A tryptophan on a helix, the only one in the target, anchors a largely hydrophobic patch edged with arginines and glutamates. The target is an excisionase-family DNA binding domain, and the binder is a 124-residue nanobody. All structures and binding outcomes here are computer predictions, not measurements.

Target sequence: MENLEPRFTTEEVANRYGVKITTVHRWVREGRLTALNLGGNRYGPYVYRPSDLEEFERKTVREAVSI

Starting nanobody: QVQLVESGGGLVQTGDSLRLSCAASGRTSDIFIMGWFRQAPGKERELVAAIIANGSYAYYADFAKGRFTISRDNAKNMLYLRMSSLKPEDTAVYYCAAIDGDDLRGGLANFDYWGQGTQVTVSS

The two are predicted to dock like this:
């Protein structure tokens, strides 16, 4: 059974980071950010777990500072 | 598109505290990550600390842990570095830097915007 962790929408993630929705889609497409596809098809809905957002933040900051 | 201006540097004594500020202007709504770097004479530039612009996660270099705190005031578009227990080896030019969210293309995360730096000198 899945964790009861809340889910964010793509719009909520975009607002969280101050970026466009298209930027969030690109992060998912490029594998930077993990999204859950609840619909089982390319249309979604796509949702985002706080734990995946935290991993994305850590991974991205670590990458930026290593180079 | 983003301009960064550091302030708050100066001459202090070993053991003092100092707060650096960085004012961001321009297209600041696109900023995703901000950071502080430092460069001492004859050394390569090194990370001090970095933060997600919304404050959700911060990373510190080992030498900064427990002594330095990075924070951001989004309402004022300010980035801060609170430095305590300063040592002579902290003497350096400190730079504010930023990453635009759109600059995370192709798997690269690089600081593309830089301030001109503020000098911190810690005397014995």
């Amino acid at each position: 059974m899945e964790n009861l962790e809340p889910r964010f929408t793509t719009e909520e993630v975009a607002n969280r980071y101050g970026v466009k929705i298209t930027t969030v889609h690109r992060w998912v497409r490029e594998g930077r950010l993990t999204a859950l596809n609840l619909g089982g098809n390319r249309y979604g809905p796509y949702v985002y777990r706080p734990s995946d957002l935290e991993e994305f933040e850590r991974k991205t900051v670590r990458e930026a500072v290593s180079i | 598109q983003v301009q960064l201006v550091e302030s708050g540097g100066g001459l202090v004594q070993t053991g003092d505290s100092l707060r650096l500020s960085c004012a961001a202007s321009g297209r600041t709504s696109d900023i995703f990550i901000m950071g502080w770097f430092r460069q001492a004479p004859g050394k390569e530039r090194e990370l001090v600390a970095a933060i997600i612009a919304n404050g959700s996660y911060a990373y510190y270099a080992d030498f900064a842990k427990g002594r330095f705190t990075i924070s951001r005031d989004n309402a004022k578009n300010m980035l801060y570095l609170r430095m305590s227990s300063l040592k002579p080896e902290d003497t350096a030019v400190y730079y504010c830097a930023a990453i635009d969210g759109d600059d995370l293309r192709g798997g690269l995360a690089n600081f593309d915007y830089w301030g001109q730096g503020t000098q911190v000198t810690v005397s014995s």

Numbering runs sequentially along each chain, with no antibody scheme. At the start, the binder's Phe32 in CDR1 rests against the target's Tyr17, Trp27, Phe56 and Thr60. CDR2 covers Tyr17 and the helical face from Glu57 to Val65, while CDR3 reaches Thr23, Arg26, Trp27, Arg32 and Ala64. Replacements are always in the binder, and each mutant is built on and compared with the best design so far.

I33Y+D102I is predicted to bind far more loosely. The binder's Ile33 in CDR1 packs against the target's Thr60 and Val61, and its Asp102 in CDR3 makes a hydrogen bond to Thr23 and a salt bridge with Arg26. Tyrosine may crowd the first site, and isoleucine cannot make the polar bonds of the second. The mutant has no reliable pose, so neither idea can be checked.

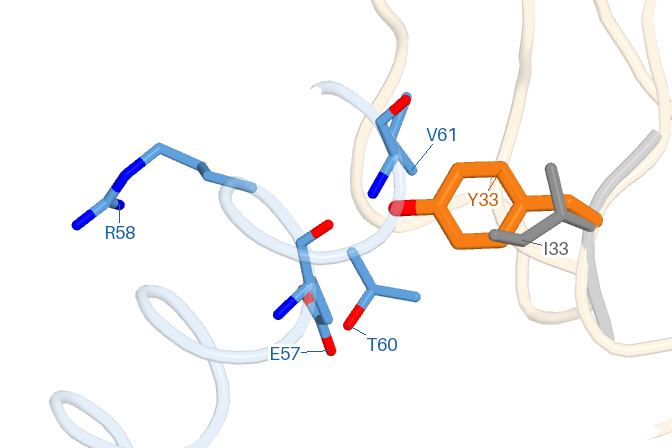
I33Y laid onto the earlier pose near target Glu57, Arg58, Thr60 and Val61, with the old side chain gray, the new one orange and the target blue. Each close-up shows one of several predicted models, with close polar atoms joined by dashes; the text follows the consensus of the predictions, so the two can differ.

I52F+L108Q greatly destabilizes the modelled complex. Ile52 in CDR2 sits among the target's Tyr17, Glu57 and Val61, whereas Leu108 in CDR3 only grazes Arg32 and Glu63. A ring too large for the space at 52 is a plausible cause, but the pose is uncertain and the glutamine may contribute.

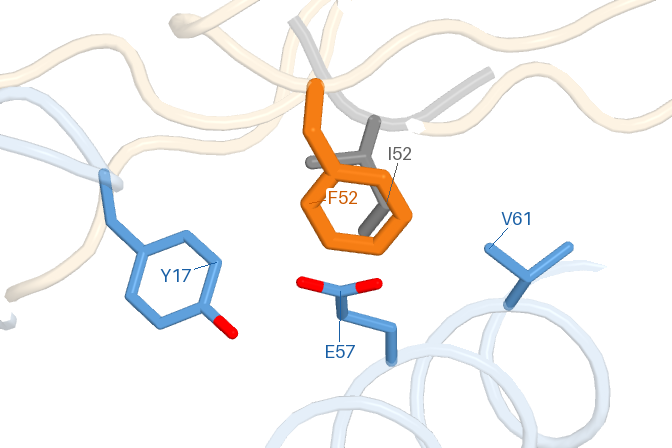
I52F with target Tyr17, Glu57 and Val61.

With N110G, predicted affinity improves. Asn110 in CDR3 only brushes the target's Ile67, and glycine makes no lasting contact. The binder's Asn54 gains packing on Tyr17, while its Gly107 loses a backbone bond to Arg32 and its Ala109 leaves Ala64. These exchanges do not clearly explain the gain, though glycine may let the loop settle more easily. This becomes the best design so far.

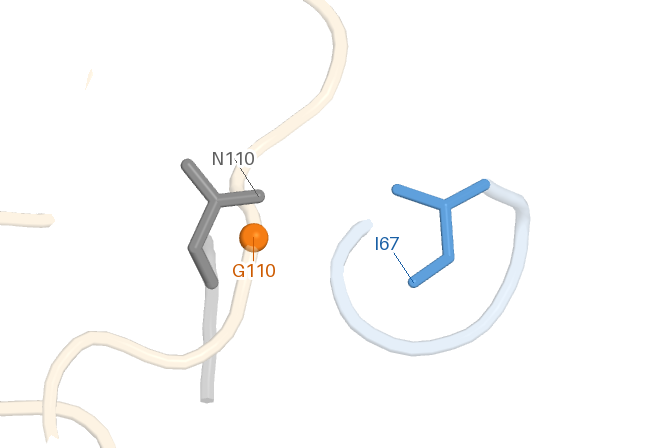
N110G with target Ile67.

N54Y is predicted to bind more loosely. Asn54 in CDR2 hydrogen-bonds to the backbone of the target's Arg16 and packs on Tyr17, but tyrosine hardly reaches either. The neighboring Ser56 also loses its bond to the target's Glu57, and new contacts from the binder's Asp102 to Val19 and Lys20 do not compensate. A compact polar group seems to suit this edge better than a ring.

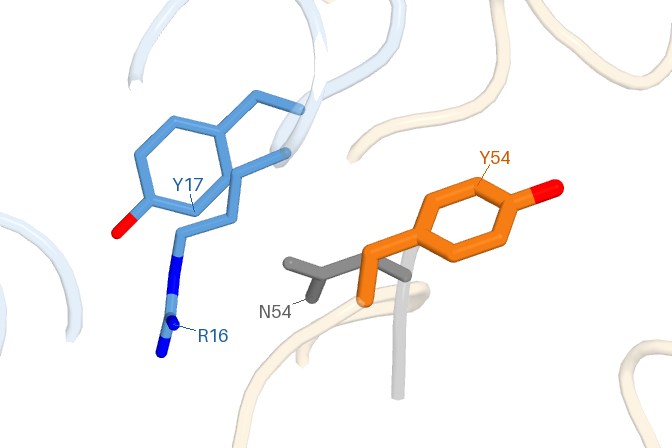
N54Y with target Arg16 and Tyr17.

G101D+L104F is predicted to destabilize the complex severely. In CDR3, Gly101 makes a backbone hydrogen bond to the target's Trp27, and Leu104 packs among Trp27, Arg32, Phe56 and Thr60. Both replacements add bulk beside the tryptophan, which may leave the loop no room. No dependable pose emerges to tell their effects apart.

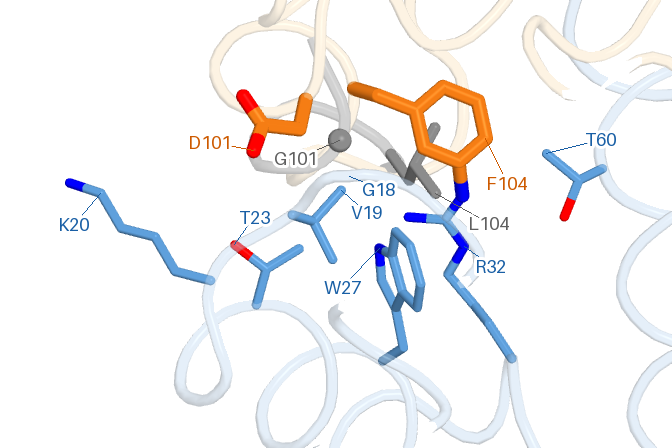
G101D+L104F with target residues including Val19, Thr23, Trp27, Arg32 and Thr60.

For I52L+D112G, computed affinity holds about steady. Leucine at 52 keeps the target's Glu57 and Val61 but loses Tyr17, as does the binder's Asn54. Position 112 in CDR3 has no stable contact before or after. An aliphatic side chain of the same size appears tolerable at 52, but the pair is not carried forward.

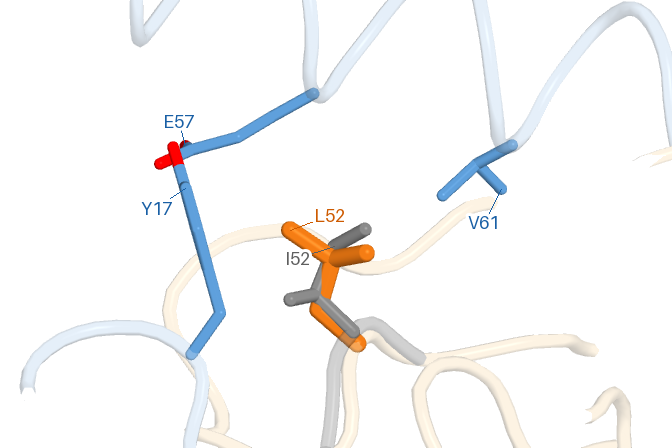
I52L with target Tyr17, Glu57 and Val61.

D102A+G110N is expected to be a looser binder. Alanine gives up Asp102's hydrogen bond to the target's Thr23 and salt bridge with Arg26, and new CDR3 contacts with Glu30, Glu63 and Ala64 do not offset the decline. Since the mutant also undoes the helpful glycine at 110, the aspartate's own share is unclear.

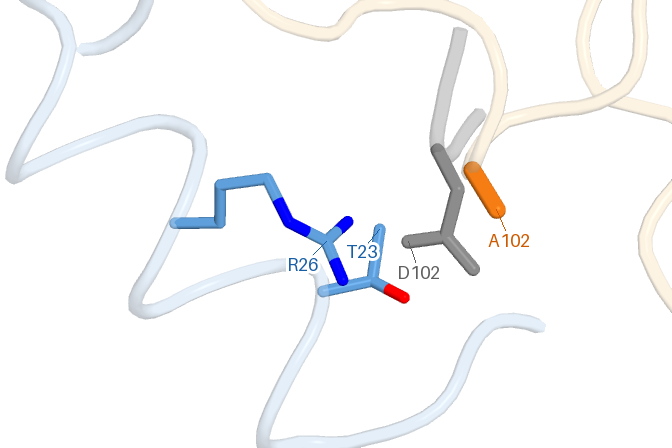
D102A with target Thr23 and Arg26.

Y59F+G101T strongly destabilizes the predicted complex. Phenylalanine at 59 in CDR2 keeps the tyrosine's packing on the target's Val65 and adds Arg62. Threonine at 101 meets Val19 in place of the backbone bond to Trp27, and the adjacent Asp102 loses its bond to Thr23. The lost bonds point toward position 101, without isolating it.

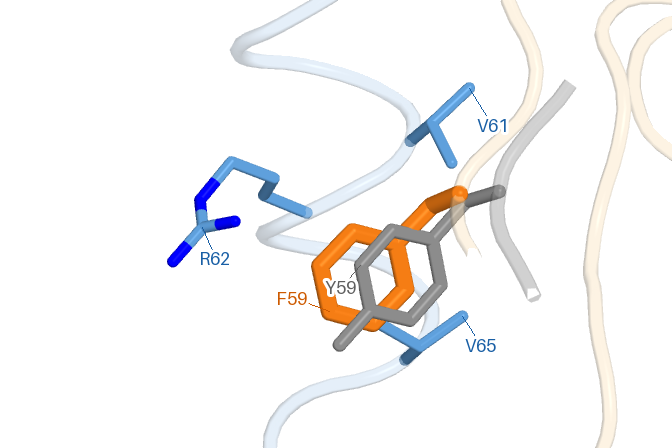
Y59F with target Val61, Arg62 and Val65.

With G101D+L104I, predicted affinity declines steeply. Aspartate at 101 touches the target's Val19 and bonds through its backbone to Arg26 instead of Trp27, and Asp102 again loses Thr23. Isoleucine at 104 keeps most of leucine's packing but drops Phe56 and the backbone bond to Arg32. Either change could unseat this stretch of CDR3.

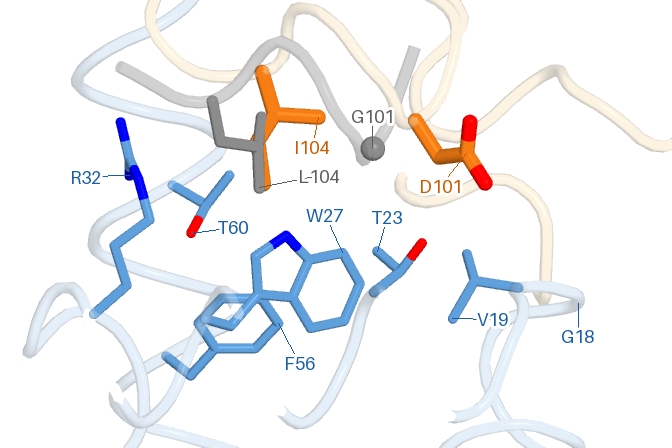
G101D+L104I with target residues including Val19, Thr23, Trp27, Arg32 and Phe56.

G101L+G106R is expected to bind much more loosely. Leucine at 101 trades the bond to the target's Trp27 for packing on Val19. Gly106 in CDR3 grazes Arg32, while its arginine replacement finds no steady partner. The binder's Asp102 loses its bonds to Thr23 and Arg26, and Leu104 comes off Trp27, suggesting a displaced loop.

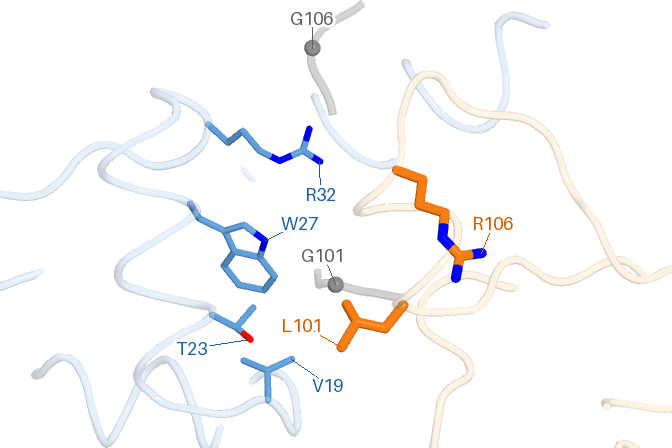
G101L+G106R with target Val19, Thr23, Trp27 and Arg32.

L108I+A109P destabilizes the modelled complex. The light touch at 108 moves from the target's Ser66 to Arg32, and proline packs on Glu63 and Ala64 where Ala109 has no steady contact. Added packing does not explain a loss, but proline and a β-branched residue both restrict the backbone and may stiffen CDR3 unfavorably.

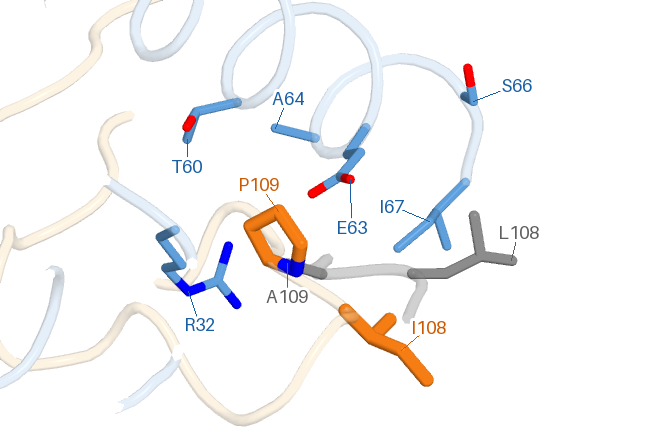
L108I+A109P with target residues including Arg32, Glu63, Ala64 and Ser66.

For G101L alone, computed affinity falls sharply. Leucine again packs on the target's Val19, the backbone bond to Trp27 disappears, and the binder's Asp102 loses Thr23. This replacement is thus enough for a large loss. As aspartate and threonine here also accompany large losses, the likely problem is having a side chain where the backbone must approach the tryptophan closely.

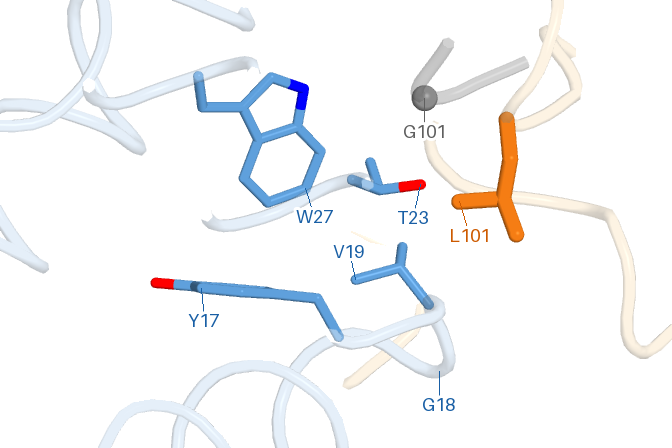
G101L with target Tyr17, Gly18, Val19, Thr23 and Trp27.

I52Y+R105W is predicted to be a far looser binder. Tyrosine replaces the isoleucine lodged among the target's Tyr17, Glu57 and Val61, and tryptophan replaces a CDR3 arginine that only skims Arg32. No trustworthy pose results. Both aromatic replacements at 52 fare badly where leucine does not, which suggests a size limit, although each comes with a second change.

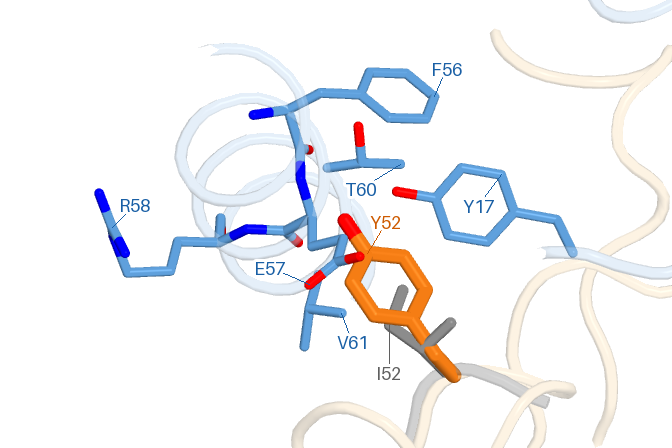
I52Y laid onto the earlier pose, with target residues including Tyr17, Glu57 and Val61.

G106R+D112G is predicted to stabilize the complex. Arginine at 106 now reaches the target's Ser66 with a hydrogen bond, while position 112 still has no steady contact. The binder's Asp102 loses its salt bridge with Arg26, so that pairing seems dispensable. The new bond may help, as may removing an acid near the target's glutamates, but neither replacement is tested alone. Both enter the best design so far.

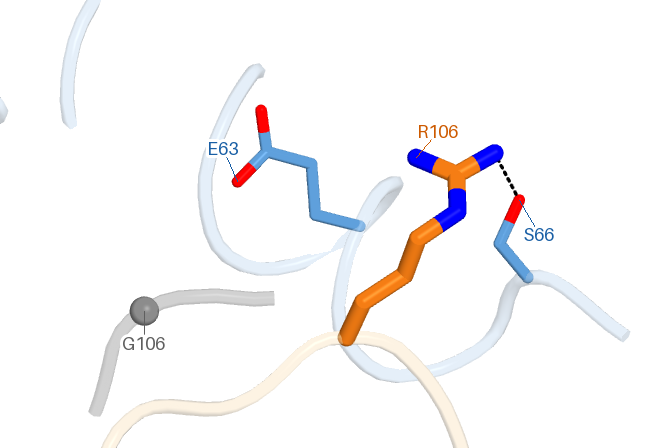
G106R with target Glu63 and Ser66, the old binder laid onto the new pose.

With G101L+F111W, predicted affinity drops a long way. Phe111 in CDR3 packs on the target's Ala64, and tryptophan instead hydrogen-bonds to that residue's backbone. Leucine at 101 once more swaps Trp27 for Val19, and the binder's Asp30 in CDR1 loses its contacts with Lys20. G101L could account for the loss, leaving the tryptophan's effect unknown.

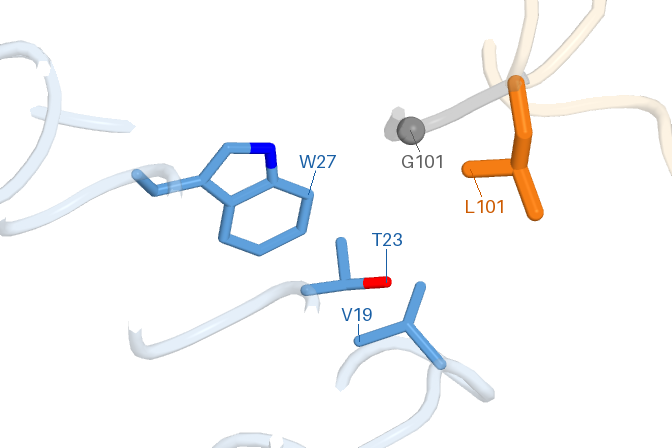
G101L with target Val19, Thr23 and Trp27.

F111P is expected to bind far more loosely. Proline scarcely reaches the target's Ala64, on which the phenyl ring rests. The binder's Gly107 also loses a backbone-to-backbone bond with Glu63, and new packing by Ile99 on Ala64 and framework Phe37 on Ile67 is no remedy. The ring probably both covers the small alanine and supports the loop, though proline's rigidity may do harm of its own.

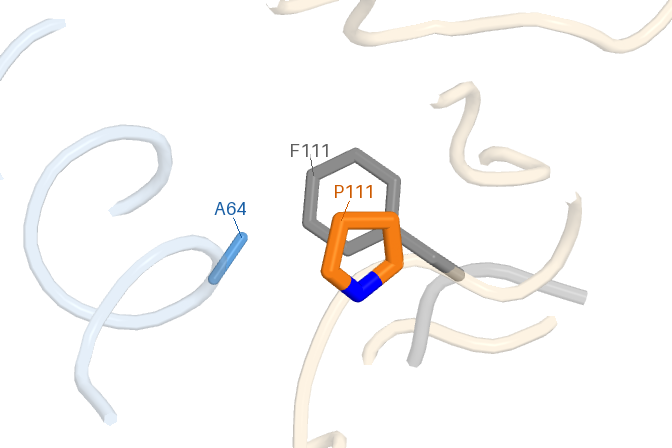
F111P with target Ala64.

N54Q+Y59K leaves the predicted stability about unchanged. Glutamine at 54 keeps the packing on the target's Tyr17 but loses the bond to the Arg16 backbone. Lysine at 59 lies on Val61 and Val65, where tyrosine covers Arg62 and Val65, so its long carbon chain may stand in for the ring. The pair is not kept.

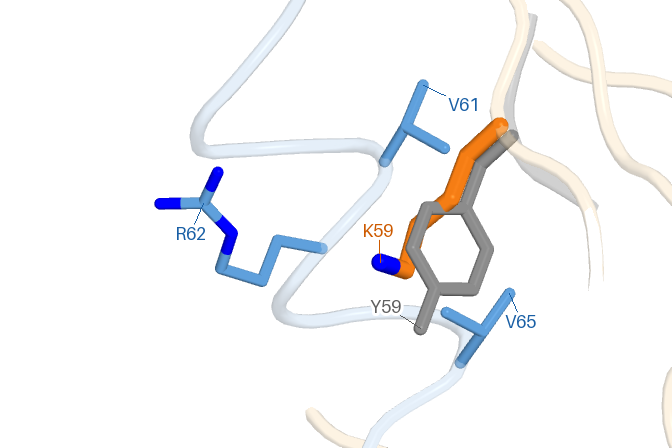
Y59K with target Val61, Arg62 and Val65.

For D100E+R105G, computed affinity improves. Neither acid at 100 in CDR3 holds a steady contact, and position 105 goes from brushing the target's Glu63 and Ala64 to brushing Arg32 and Glu63. The binder's Leu108 gains a backbone-to-backbone bond with Ala64 and packs on Val65, while Asp30 lets go of Lys20. Glycine may free the loop to lie along this helix, but the credit cannot be divided. This is now the best design so far.

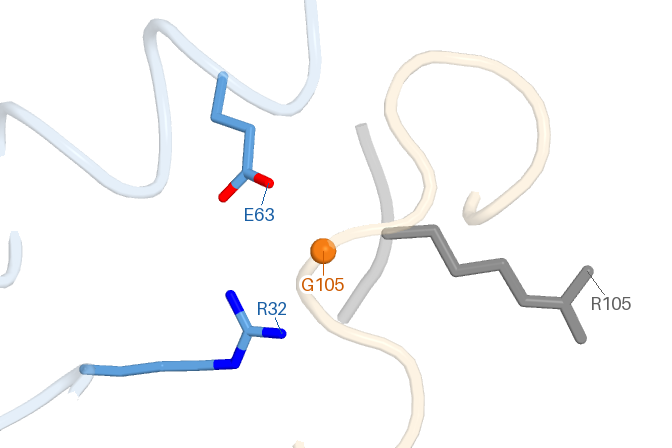
R105G with target Arg32 and Glu63.

I99M is predicted to be on par with that design. Methionine at the base of CDR3 packs on the target's Ala64, which isoleucine only grazes, and the binder's Asp30 regains its salt bridge with Lys20. The extra contacts bring no evident benefit, and isoleucine stays.

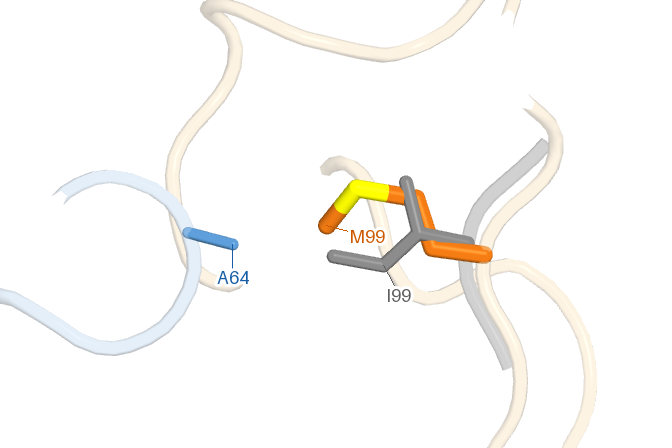
I99M with target Ala64.

The best design overall carries D100E+R105G+G106R+N110G+D112G, all in CDR3. It is predicted to bind far better than the start and has a confidently modelled interface. None of these five residues is among its main contacts, not even Arg106, so they may act through the shape of the loop.

Final nanobody: QVQLVESGGGLVQTGDSLRLSCAASGRTSDIFIMGWFRQAPGKERELVAAIIANGSYAYYADFAKGRFTISRDNAKNMLYLRMSSLKPEDTAVYYCAAIEGDDLGRGLAGFGYWGQGTQVTVSS

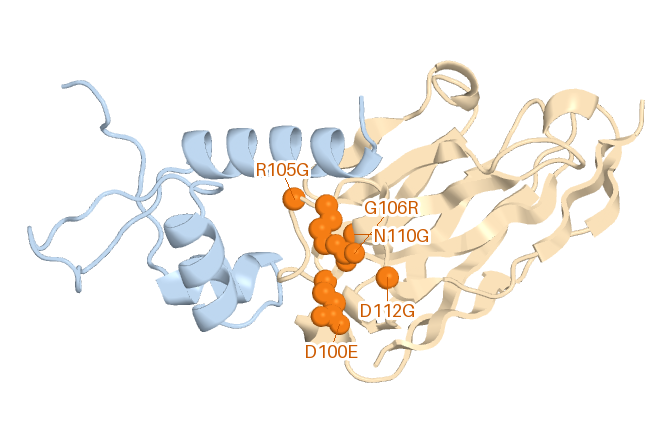
The final complex, with the target pale blue, the binder pale orange and side chains that differ from the start as orange spheres.

The predictions favor a binder that fits closely around the target's Trp27, with Phe32 and Leu104 as hydrophobic cover, glycine at 101 to let the backbone bond, and a small polar residue such as Asp102 for Thr23. Along the helix from Glu57 to Val65, they favor aliphatic side chains at binder positions 33 and 52, the Tyr57 ring, Phe111 over Ala64, and the Leu108 backbone paired with that alanine. An amide suits 54, and 59 appears to accept a ring or a long chain. Flexibility at the loosely engaged CDR3 positions is also favored, most clearly with glycine at 110. The changes to avoid are a side chain at 101, tyrosine at 54, proline at 111 and, on evidence from paired replacements only, aromatic rings at 52 and stiffening at 108 and 109.